# An antibody Fv against a Virgibacillus DUF342 protein

The target is a DUF342 domain-containing protein from Virgibacillus.

Target sequence: MSLDKENEKKRLELQMKWCEQKDYLLEKINEKLEEMKSIAVYAVEEELSASERQELNEQLNYLKVEVDMLQSQMQPTIH

Starting Fv, numbered sequentially along each chain: VH: QITLKESGPTLVKPTQTLTLTCTFSGFSISSGNALDSWIRQPPGKALEWLASITKKDVKANNPSLKSRLTVTKDTSKNQVVLTMTNMDPVDTATYYCARADADTGGPFAYDIWGQGTLVTVSS VL: DIQMTQSPSSLSTSVGDRVTITCRASQDIGEGFAWYQQKPGKAPKLLIYAADNLQSGVASRFSGSGSGTDFTFTISSLQPEDVATYFCQQYLVLPYTFGQGTKLEIK

The two are predicted to dock like this:
């Protein structure tokens, strides 16, 4: 394998690693969004006390922060 | 120079409410894609995450302390404020504010920390 | 909550030695993982983020590896200024959690 083809192979392998890492993060984001949907459905279907409503809102806030952080990790790491 | 500095009382009596302020210098707390947090460390013990607030004003509290914690952001003063109610001697710890900023090409690990402030809760 | 278990809890070794510290997460956290150094009376300092990325301004003798649940921190050649406590942290899942620390001393 020529030097130019070896360098191209390495570049393609790095691109594949980045794609796999992005797929992992997207899957985690989807899991969090599905969890948020489940909480919202529960809140619509049930009569909630003020205390119960506060607890679900805190869970939603957790998930929102987690989604924000996961989305930020999808940015390229360059230096 | 970018810095964070915690301020507030160092001695609090049991049942009192603690208010700590984190003041940002050298940049705006509205800049970047960042998570701003309060983290404490009891003497000789592990760090414990308390509360966070995002750029979009989304807030999360540690569930073990959730009813006691309020985190707010005051952009006009470039500050993040923690309020913690019903203080107890077990809450004696060094309290840090810290920032995780993804716009620096990095992570959500805390790359900027305040120096910390020791809060002693004693009757 | 995700438990972060460090090993060893303390370590005493000589200048120039290779130091290895491990951290295990109770569930898969991908690369949402960091290492910190903390000297007495000081705030933690970020050394390694995303499991194996050296933070800007951190000496090249520090390195990290691992993914998923098992993570390793290495100092290739211990220096006197490396006396500190080292903590691992996961930042994939709230609440963010820290290891109990490894106290590193020089003989």
């Amino acid at each position: 394998m020529s030097l130019d083809k070896e360098n191209e192979k390495k570049r393609l392998e790095l691109q594949m690693k980045w794609c796999e890492q992005k797929d992992y993060l997207l899957e985690k984001i989807n899991e969090k969004l599905e969890e948020m949907k489940s909480i919202a459905v529960y809140a619509v279907e049930e009569e909630l006390s003020a205390s119960e409503r506060q607890e679900l809102n805190e869970q939603l806030n957790y998930l929102k922060v987690e989604v924000d952080m996961l989305q930020s990790q999808m940015q390229p790491t360059i230096h | 120079q970018i810095t964070l500095k915690e301020s507030g009382p160092t001695l609090v009596k049991p049942t009192q409410t603690l208010t700590l302020t984190c003041t940002f210098s050298g940049f705006s707390i509205s800049s970047g894609n960042a998570l701003d947090s309060w983290i404490r460390q009891p003497p000789g013990k592990a760090l414990e995450w308390l509360a966070s607030i995002t750029k979009k004003d989304v807030k999360a509290n540690n569930p073990s302390l959730k009813s006691r914690l309020t985190v707010t952001k005051d952009t006009s003063k470039n500050q993040v404020v923690l309020t913690m109610t019903n203080m107890d001697p077990v809450d004696t710890a060094t309290y840090y504010c810290a920032r995780a900023d993804a716009d620096t090409g990095g992570p959500f690990a805390y790359d900027i920390w305040g120096q910390g402030t020791l809060v002693t809760v004693s009757s | 909550d995700i438990q972060m278990t460090q090993s060893p809890s303390s370590l005493s070794t000589s200048v120039g030695d290779r130091v290895t510290i491990t951290c295990r997460a109770s569930q898969d956290i991908g690369e949402g993982f960091a290492w910190y150094q903390q000297k007495p009376g000081k705030a933690p300092k970020l050394l390694i983020y995303a499991a194996d990325n050296l933070q800007s301004g951190v000496a090249s003798r520090f390195s990290g590896s691992g993914s998923g649940t098992d993570f390793t921190f290495t100092i290739s050649s211990l220096q006197p200024e490396d006396v500190a406590t080292y903590f691992c942290q996961q930042y994939l899942v709230l609440p963010y959690t820290f290891g109990q620390g490894t106290k590193l001393e020089i003989k």

Every structure and outcome here is a computed prediction, with no measurement behind it.

## The surface from target Tyr62 to Gln73

Heavy Lys56 grazes target Asp68, and heavy Phe108 rests against target Ser72 and Gln73. Would you expect heavy p.Lys56Arg with heavy p.Phe108Trp to loosen the binder's hold? No, the predicted hold is about the same, so the starting design remains the template, the best so far, on which each step builds. The pose shifts, the arginine finds no steady partner, and the tryptophan meets the same residues as phenylalanine, apparently adding little.

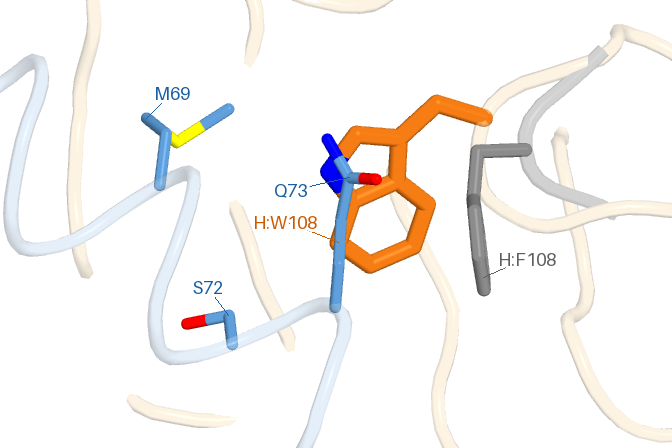
Heavy p.Phe108Trp, with the old binder laid onto the new pose: old side chain gray, new one orange, and target Met69, Ser72 and Gln73 blue. Dashes in these pictures mark polar contacts in a single prediction; some don't hold up in repeat predictions, and the text doesn't count them.

Light Leu94 nestles against target Tyr62, Val65 and Glu66, with a backbone hydrogen bond to the last, while heavy Gly105 skims the target's C-terminal tail. Are light p.Leu94Asp and heavy p.Gly105Lys together positive, negative or null for affinity? Strongly negative, the prediction says. No reliable pose emerges. A carboxylate plausibly suits neither this nonpolar patch nor the neighboring glutamate, although the lysine may share the blame.

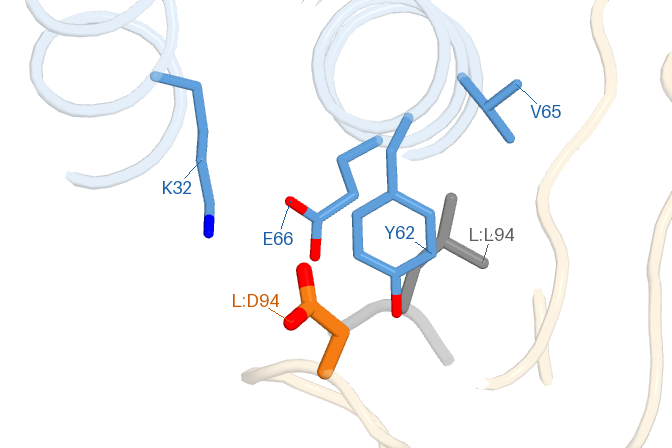
Light p.Leu94Asp with target Lys32, Tyr62, Val65 and Glu66.

Heavy Leu35 lies against target Met69, and heavy Thr54 against target Val65. What do heavy p.Leu35Asp and p.Thr54Asp do to affinity? Computed affinity falls steeply, and the binder cannot be placed with confidence. Both aspartates would probably have to shed water to face nonpolar side chains, with the like charge of target Asp68 nearby.

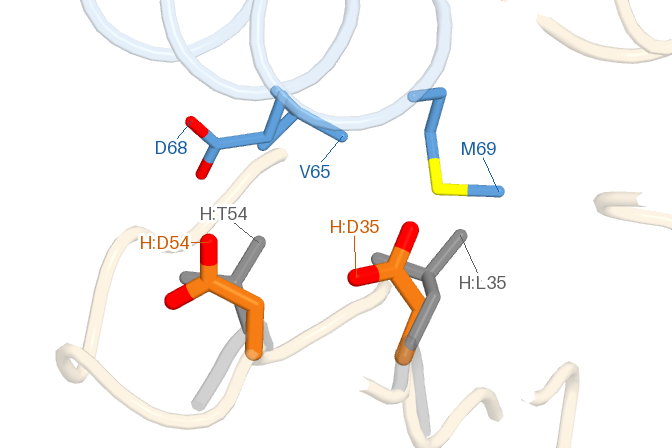
Heavy p.Thr54Asp and p.Leu35Asp, laid onto the earlier pose, with target Val65, Asp68 and Met69.

Heavy Ala60 shares target Tyr62 and Val65 with light Leu94. Is heavy p.Ala60Val with light p.Leu94Asn deleterious to binding? Yes, it is predicted to be, and the template stays. The pose is again uncertain. Even an uncharged polar residue may be a poor replacement for this leucine, or valine may crowd the alanine's site.

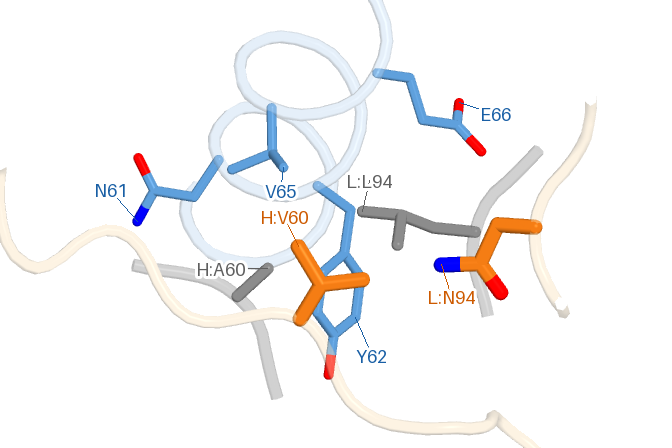
Light p.Leu94Asn and heavy p.Ala60Val with target Asn61, Tyr62, Val65 and Glu66.

## Heavy and light loops across the target's helices

Light Gly32 has no steady contact, and heavy Phe108 still meets target Ser72 and Gln73. Would you expect light p.Gly32Leu with heavy p.Phe108Leu to loosen the hold? No, the modelled hold tightens greatly, and both enter the template. In a shifted pose, light Leu32 reaches target Leu25 and Leu70, while heavy Leu108 lies on target Met69 and Gln73. New hydrophobic packing is the likely reason, though neither substitution can be credited alone.

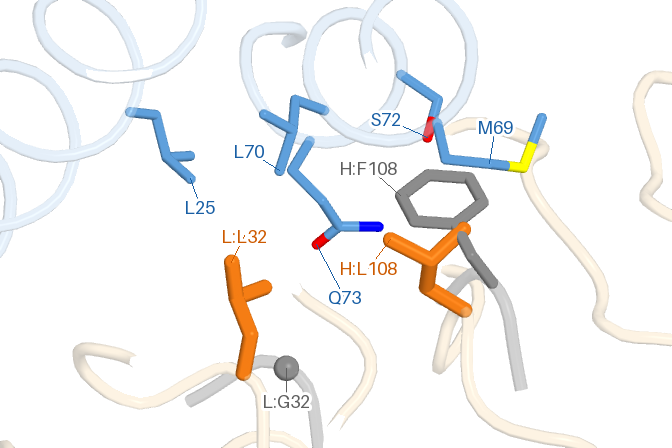
Heavy p.Phe108Leu and light p.Gly32Leu with target Leu25, Met69, Leu70, Ser72 and Gln73.

Heavy Val58 contacts target Asn61, Lys64 and Val65, heavy Thr104 contacts target Thr77, and light Val93 brushes target Lys32 and Glu66. How would you rate heavy p.Val58His, heavy p.Thr104Val and light p.Val93Ser for affinity? Null, by prediction, so none is kept. The histidine hydrogen-bonds to target Asp68, which heavy Thr54 and Lys56 also engage, while the new valine and serine make only glancing contact. Polar gains may simply offset lost packing.

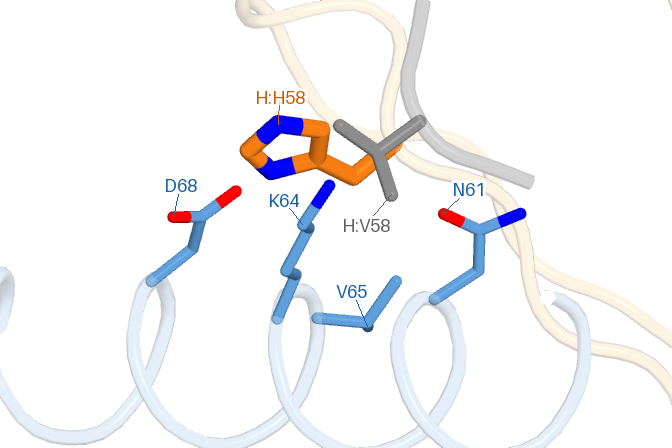
Heavy p.Val58His with target Asn61, Lys64, Val65 and Asp68.

Heavy Thr54 sits on target Val65, heavy Ala102 on target Met69, and light Leu92 on target Lys28. How does affinity respond to heavy p.Thr54His, heavy p.Ala102Tyr and light p.Leu92Glu? Predicted affinity drops sharply. Yet the histidine hydrogen-bonds to target Asp68, the tyrosine adds target Ser72, and the glutamate forms salt bridges with target Lys28 and Lys32. Some contacts elsewhere disappear, including heavy Trp49 against target Tyr62, but the contacts do not readily explain so large a loss.

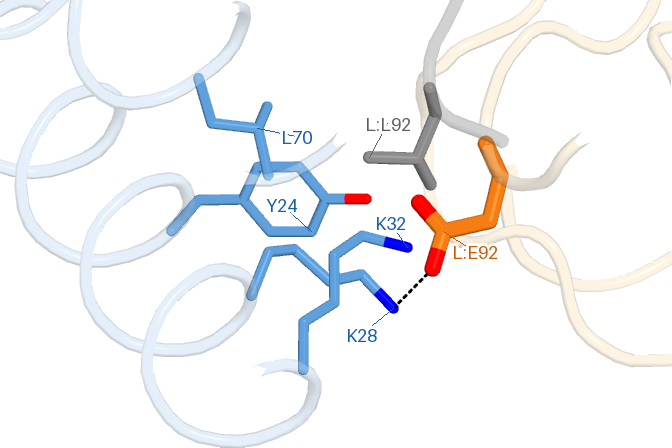
Light p.Leu92Glu with target Tyr24, Lys28, Lys32 and Leu70.

Heavy Ala60 touches target Tyr62, while light Asp28 leans on target Tyr24 and hydrogen-bonds to it. Are heavy p.Ala60Met and light p.Asp28Phe deleterious? Yes, severely so in the prediction, which yields no trustworthy pose. Methionine may be too large for the site, and phenylalanine cannot supply the aspartate's hydrogen bond.

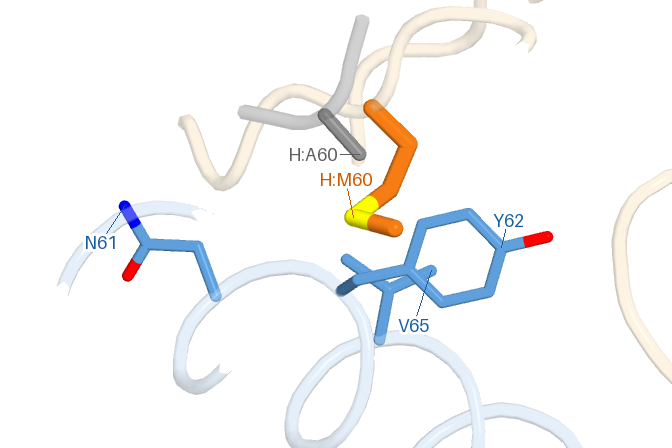
Heavy p.Ala60Met with target Asn61, Tyr62 and Val65.

Heavy Leu108 covers target Met69 and Gln73, whereas light Ile29 hardly reaches target Tyr24. Should heavy p.Leu108His with light p.Ile29Pro loosen the hold? Yes, the computed hold is far looser. The pose moves, and the histidine trades leucine's packing for a backbone hydrogen bond with target Gln73. Losing nonpolar contact probably hurts, and the proline, still marginal to the interface, may distort CDR-L1.

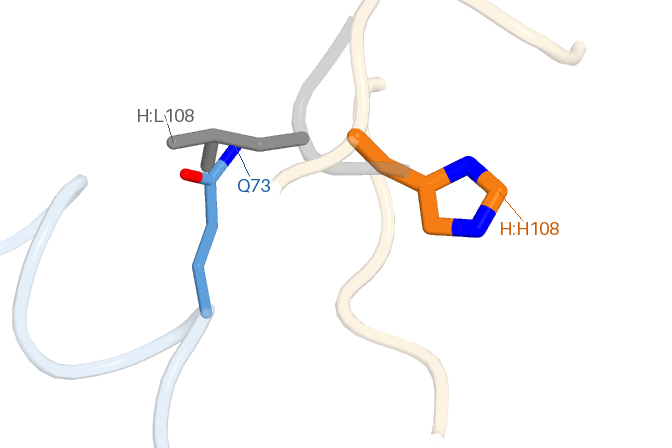
Heavy p.Leu108His with target Gln73, the old binder laid onto the new pose.

## CDR-H2 and the helix bearing target Asp68

Return to heavy Val58, against target Asn61, Lys64 and Val65, and light Val93, at the fringe of target Lys32 and Glu66. Is heavy p.Val58Arg with light p.Val93Ser positive, negative or null? Positive for predicted affinity, and both join the template. The arginine lies along target Lys64 and forms a salt bridge with target Asp68, while the serine stays peripheral. Charge pairing is an attractive explanation, but arginine is never tested alone.

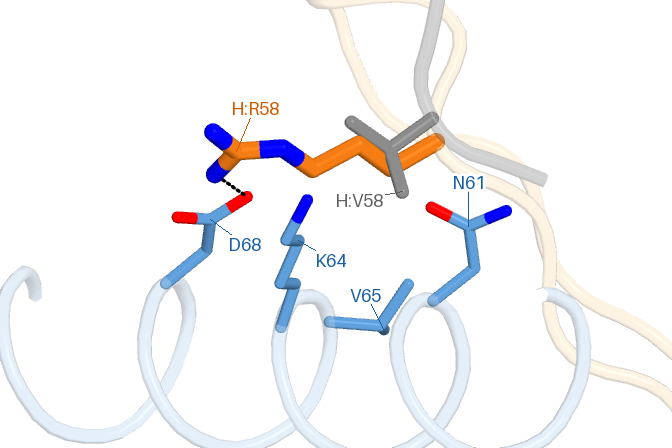
Heavy p.Val58Arg with target Asn61, Lys64, Val65 and Asp68.

Heavy Ala60 fits against target Tyr62 and Val65, and light Glu31 has a salt bridge to target Lys17 and a hydrogen bond to target Gln21. What is the effect of heavy p.Ala60Arg with light p.Glu31Ala? Modelled affinity decreases greatly, with no dependable pose. Every larger residue tried at heavy position 60 accompanies a loss, suggesting a tight space, though removing the glutamate's polar bonds could also account for this one.

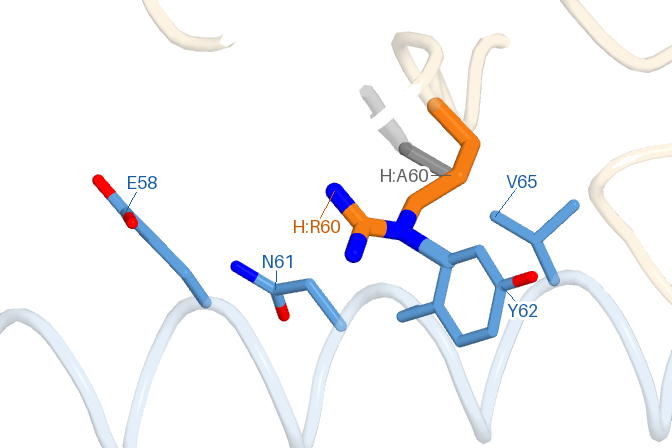
Heavy p.Ala60Arg with target Glu58, Asn61, Tyr62 and Val65.

## The light-chain loops near target Tyr24 and Lys32

Light Asp28 now has packing and a backbone hydrogen bond with target Tyr24, light Leu32 meets target Leu25 and Gln73, and light Ser93 skims target Lys32 and Glu66. Are light p.Asp28Ser, p.Leu32Ile and p.Ser93Thr deleterious? No, they are predicted to be neutral together, and the template stands. The new serine keeps only the backbone bond and the isoleucine only target Gln73, but the threonine hydrogen-bonds to target Lys32 and Glu66, perhaps compensating.

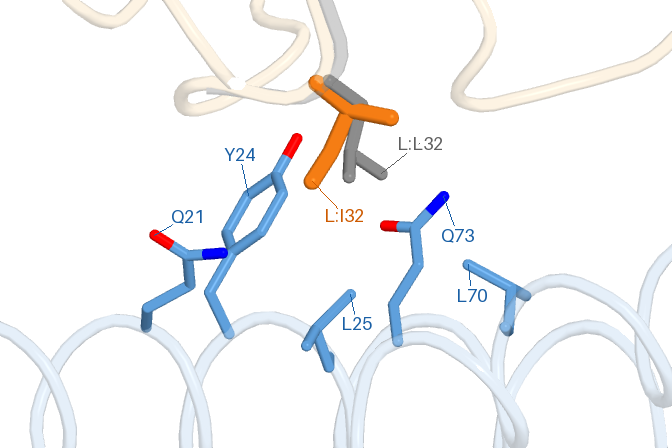
Light p.Leu32Ile with target Gln21, Tyr24, Leu25, Leu70 and Gln73.

Light Tyr91 presses on target Gln73, and light Leu92 on target Lys28. Would light p.Tyr91Val with p.Leu92Gln loosen the hold? Yes, the predicted hold loosens. The pose shifts, the valine has no steady partner, and the glutamine makes a backbone hydrogen bond with target Lys32. The loss probably reflects the missing packing, along with the backbone bonds to target Tyr24 that light Asp28 and Gly30 give up.

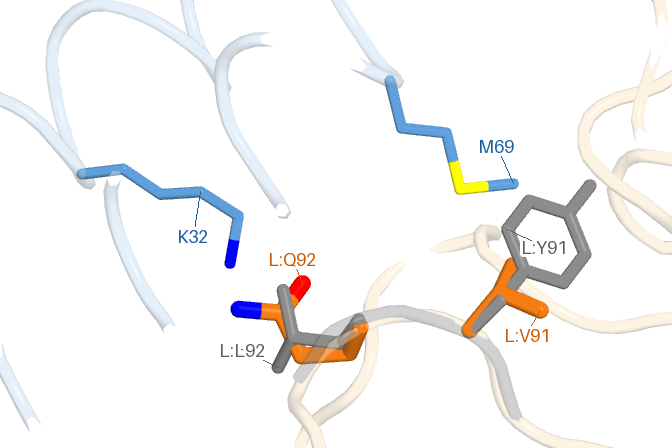
Light p.Leu92Gln and p.Tyr91Val with target Lys32 and Met69, the old binder laid onto the new pose.

With light Asp28 on target Tyr24, and light Ser93 just reaching target Lys32 and Glu66, how would you rate light p.Asp28Lys plus p.Ser93Asn? Negative for computed affinity. The asparagine hydrogen-bonds to target Lys32, but the lysine nearly loses target Tyr24. Serine at light position 28 keeps the backbone bond in a neutral step, so contact with this tyrosine may be what matters.

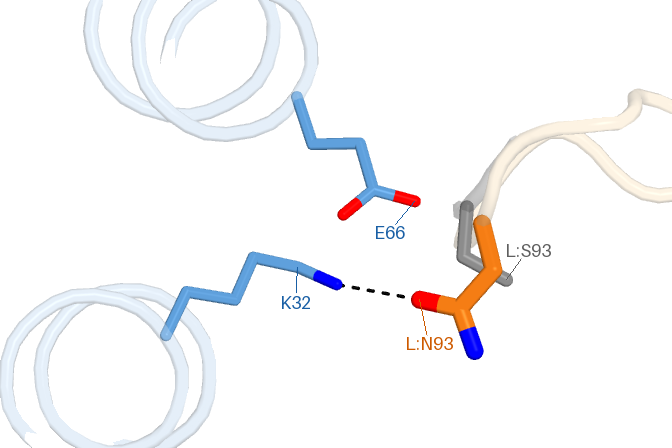
Light p.Ser93Asn with target Lys32 and Glu66.

## The loops around target Met69 and Gln21

Heavy Arg58 lies along target Lys64 and pairs with target Asp68, while heavy Ala102 only brushes target Ser72. What do heavy p.Arg58Gln and p.Ala102Met do to affinity? They have no discernible predicted effect, and neither is kept. The glutamine loses the salt bridge, while the methionine spreads over target Asp68, Met69 and Ser72. Either the new packing repays the loss, or the bridge is worth less than it appears.

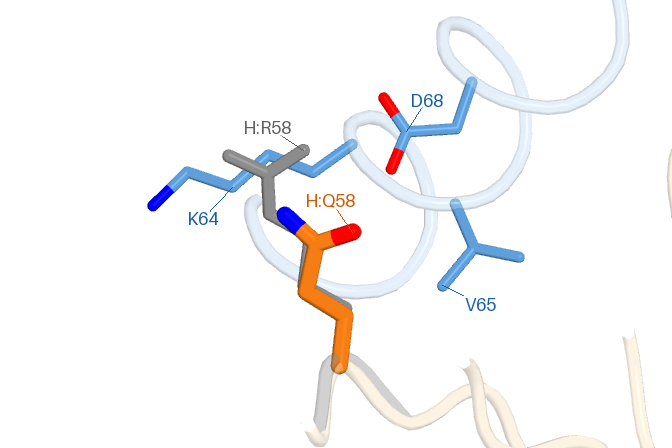
Heavy p.Arg58Gln with target Lys64, Val65 and Asp68.

Heavy Leu35 touches target Met69, and light Gly30 has a backbone hydrogen bond with target Tyr24. Is heavy p.Leu35Trp with light p.Gly30Glu deleterious? Yes, modelled binding suffers badly. The tryptophan contacts target Asp68 and Met69, and the glutamate rests on target Gln21 and Tyr24 without the backbone bond. Light Leu32 loses target Leu25 and light Leu92 loses target Lys28, suggesting that added bulk disturbs the fit.

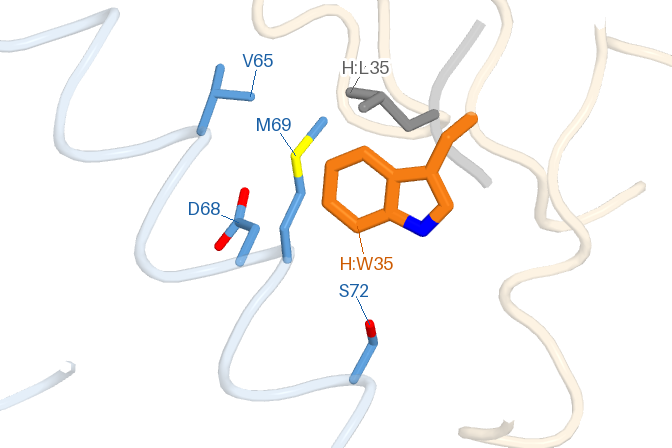
Heavy p.Leu35Trp with target Val65, Asp68, Met69 and Ser72.

Light Asp28 engages target Tyr24, light Glu31 bonds to target Lys17 and Gln21, and light Pro95 grazes target Tyr62. Would you expect light p.Asp28Gln, p.Glu31Gln and p.Pro95Leu to loosen the hold? Yes, the predicted hold loosens greatly. The glutamines keep hydrogen bonds to target Tyr24 and Gln21, but lose the tyrosine packing and the salt bridge. Light Leu95 gains a backbone bond with target Tyr62 as light Leu94 loses its own. Lost charge or a less rigid CDR-L3 could be responsible.

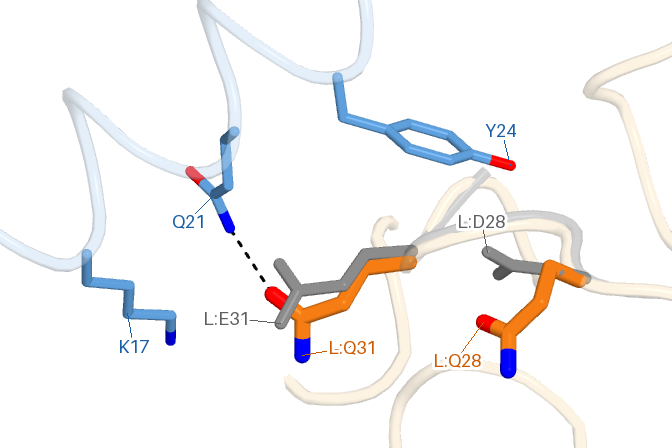
Light p.Glu31Gln and p.Asp28Gln with target Lys17, Gln21 and Tyr24.

Heavy Gly105 and Pro107 have no steady target contact, and light Tyr96 scarcely meets target Met69. Are heavy p.Gly105Asn, heavy p.Pro107Ser and light p.Tyr96Leu positive, negative or null? Positive for predicted affinity, and all are carried forward. Their own contacts do not explain it: the asparagine has no steady partner, the serine grazes target Gln73, and the leucine grazes target Met69. The loops may settle differently, since heavy Asn33 gains a hydrogen bond to target Ser72 and heavy Thr54 to target Asp68, although some contacts with target Tyr24 and Tyr62 lapse.

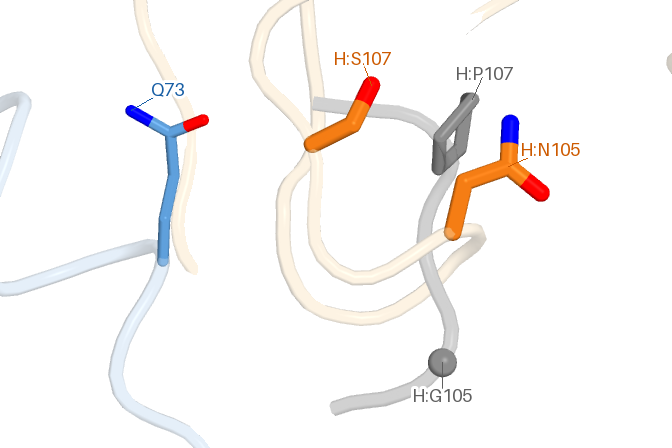
Heavy p.Pro107Ser and p.Gly105Asn with target Gln73, the old binder laid onto the new pose.

## The whole interface

The best design of the series is predicted to bind far better than the start. It carries heavy p.Val58Arg, p.Gly105Asn, p.Pro107Ser and p.Phe108Leu, with light p.Gly32Leu, p.Val93Ser and p.Tyr96Leu.

Its sequence: VH: QITLKESGPTLVKPTQTLTLTCTFSGFSISSGNALDSWIRQPPGKALEWLASITKKDRKANNPSLKSRLTVTKDTSKNQVVLTMTNMDPVDTATYYCARADADTNGSLAYDIWGQGTLVTVSS VL: DIQMTQSPSSLSTSVGDRVTITCRASQDIGELFAWYQQKPGKAPKLLIYAADNLQSGVASRFSGSGSGTDFTFTISSLQPEDVATYFCQQYLSLPLTFGQGTKLEIK

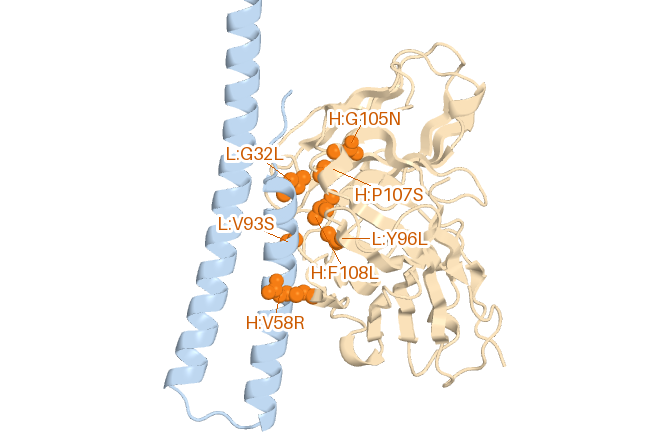
The final complex, target pale blue and binder pale orange, with side chains that differ from the start as orange spheres.

So what does this target want? With the caution that substitutions always come in groups, the predictions favor a nonpolar core: light Leu94 and a small heavy Ala60 against target Tyr62 and Val65, heavy Leu35 and Leu108 on target Met69, and an aliphatic side chain at light position 32 near target Leu25. Light Tyr91 and Leu92 extend the packing to target Gln73 and Lys28.

Around that core, they favor complementary polar groups. Heavy Arg58, Lys56 and Thr54 surround target Asp68, heavy Asn33 meets target Ser72, and light Asp28, Gly30 and Glu31 supply hydrogen bonds to target Tyr24 or Gln21.

They disfavor charged or polar replacements for the core leucines, extra bulk at heavy positions 35 and 60 or light position 30, and possibly adding proline at light position 29 or removing it at light position 95. New hydrogen bonds and salt bridges do not by themselves ensure better predicted binding, and the designs that fare best keep the nonpolar core in place.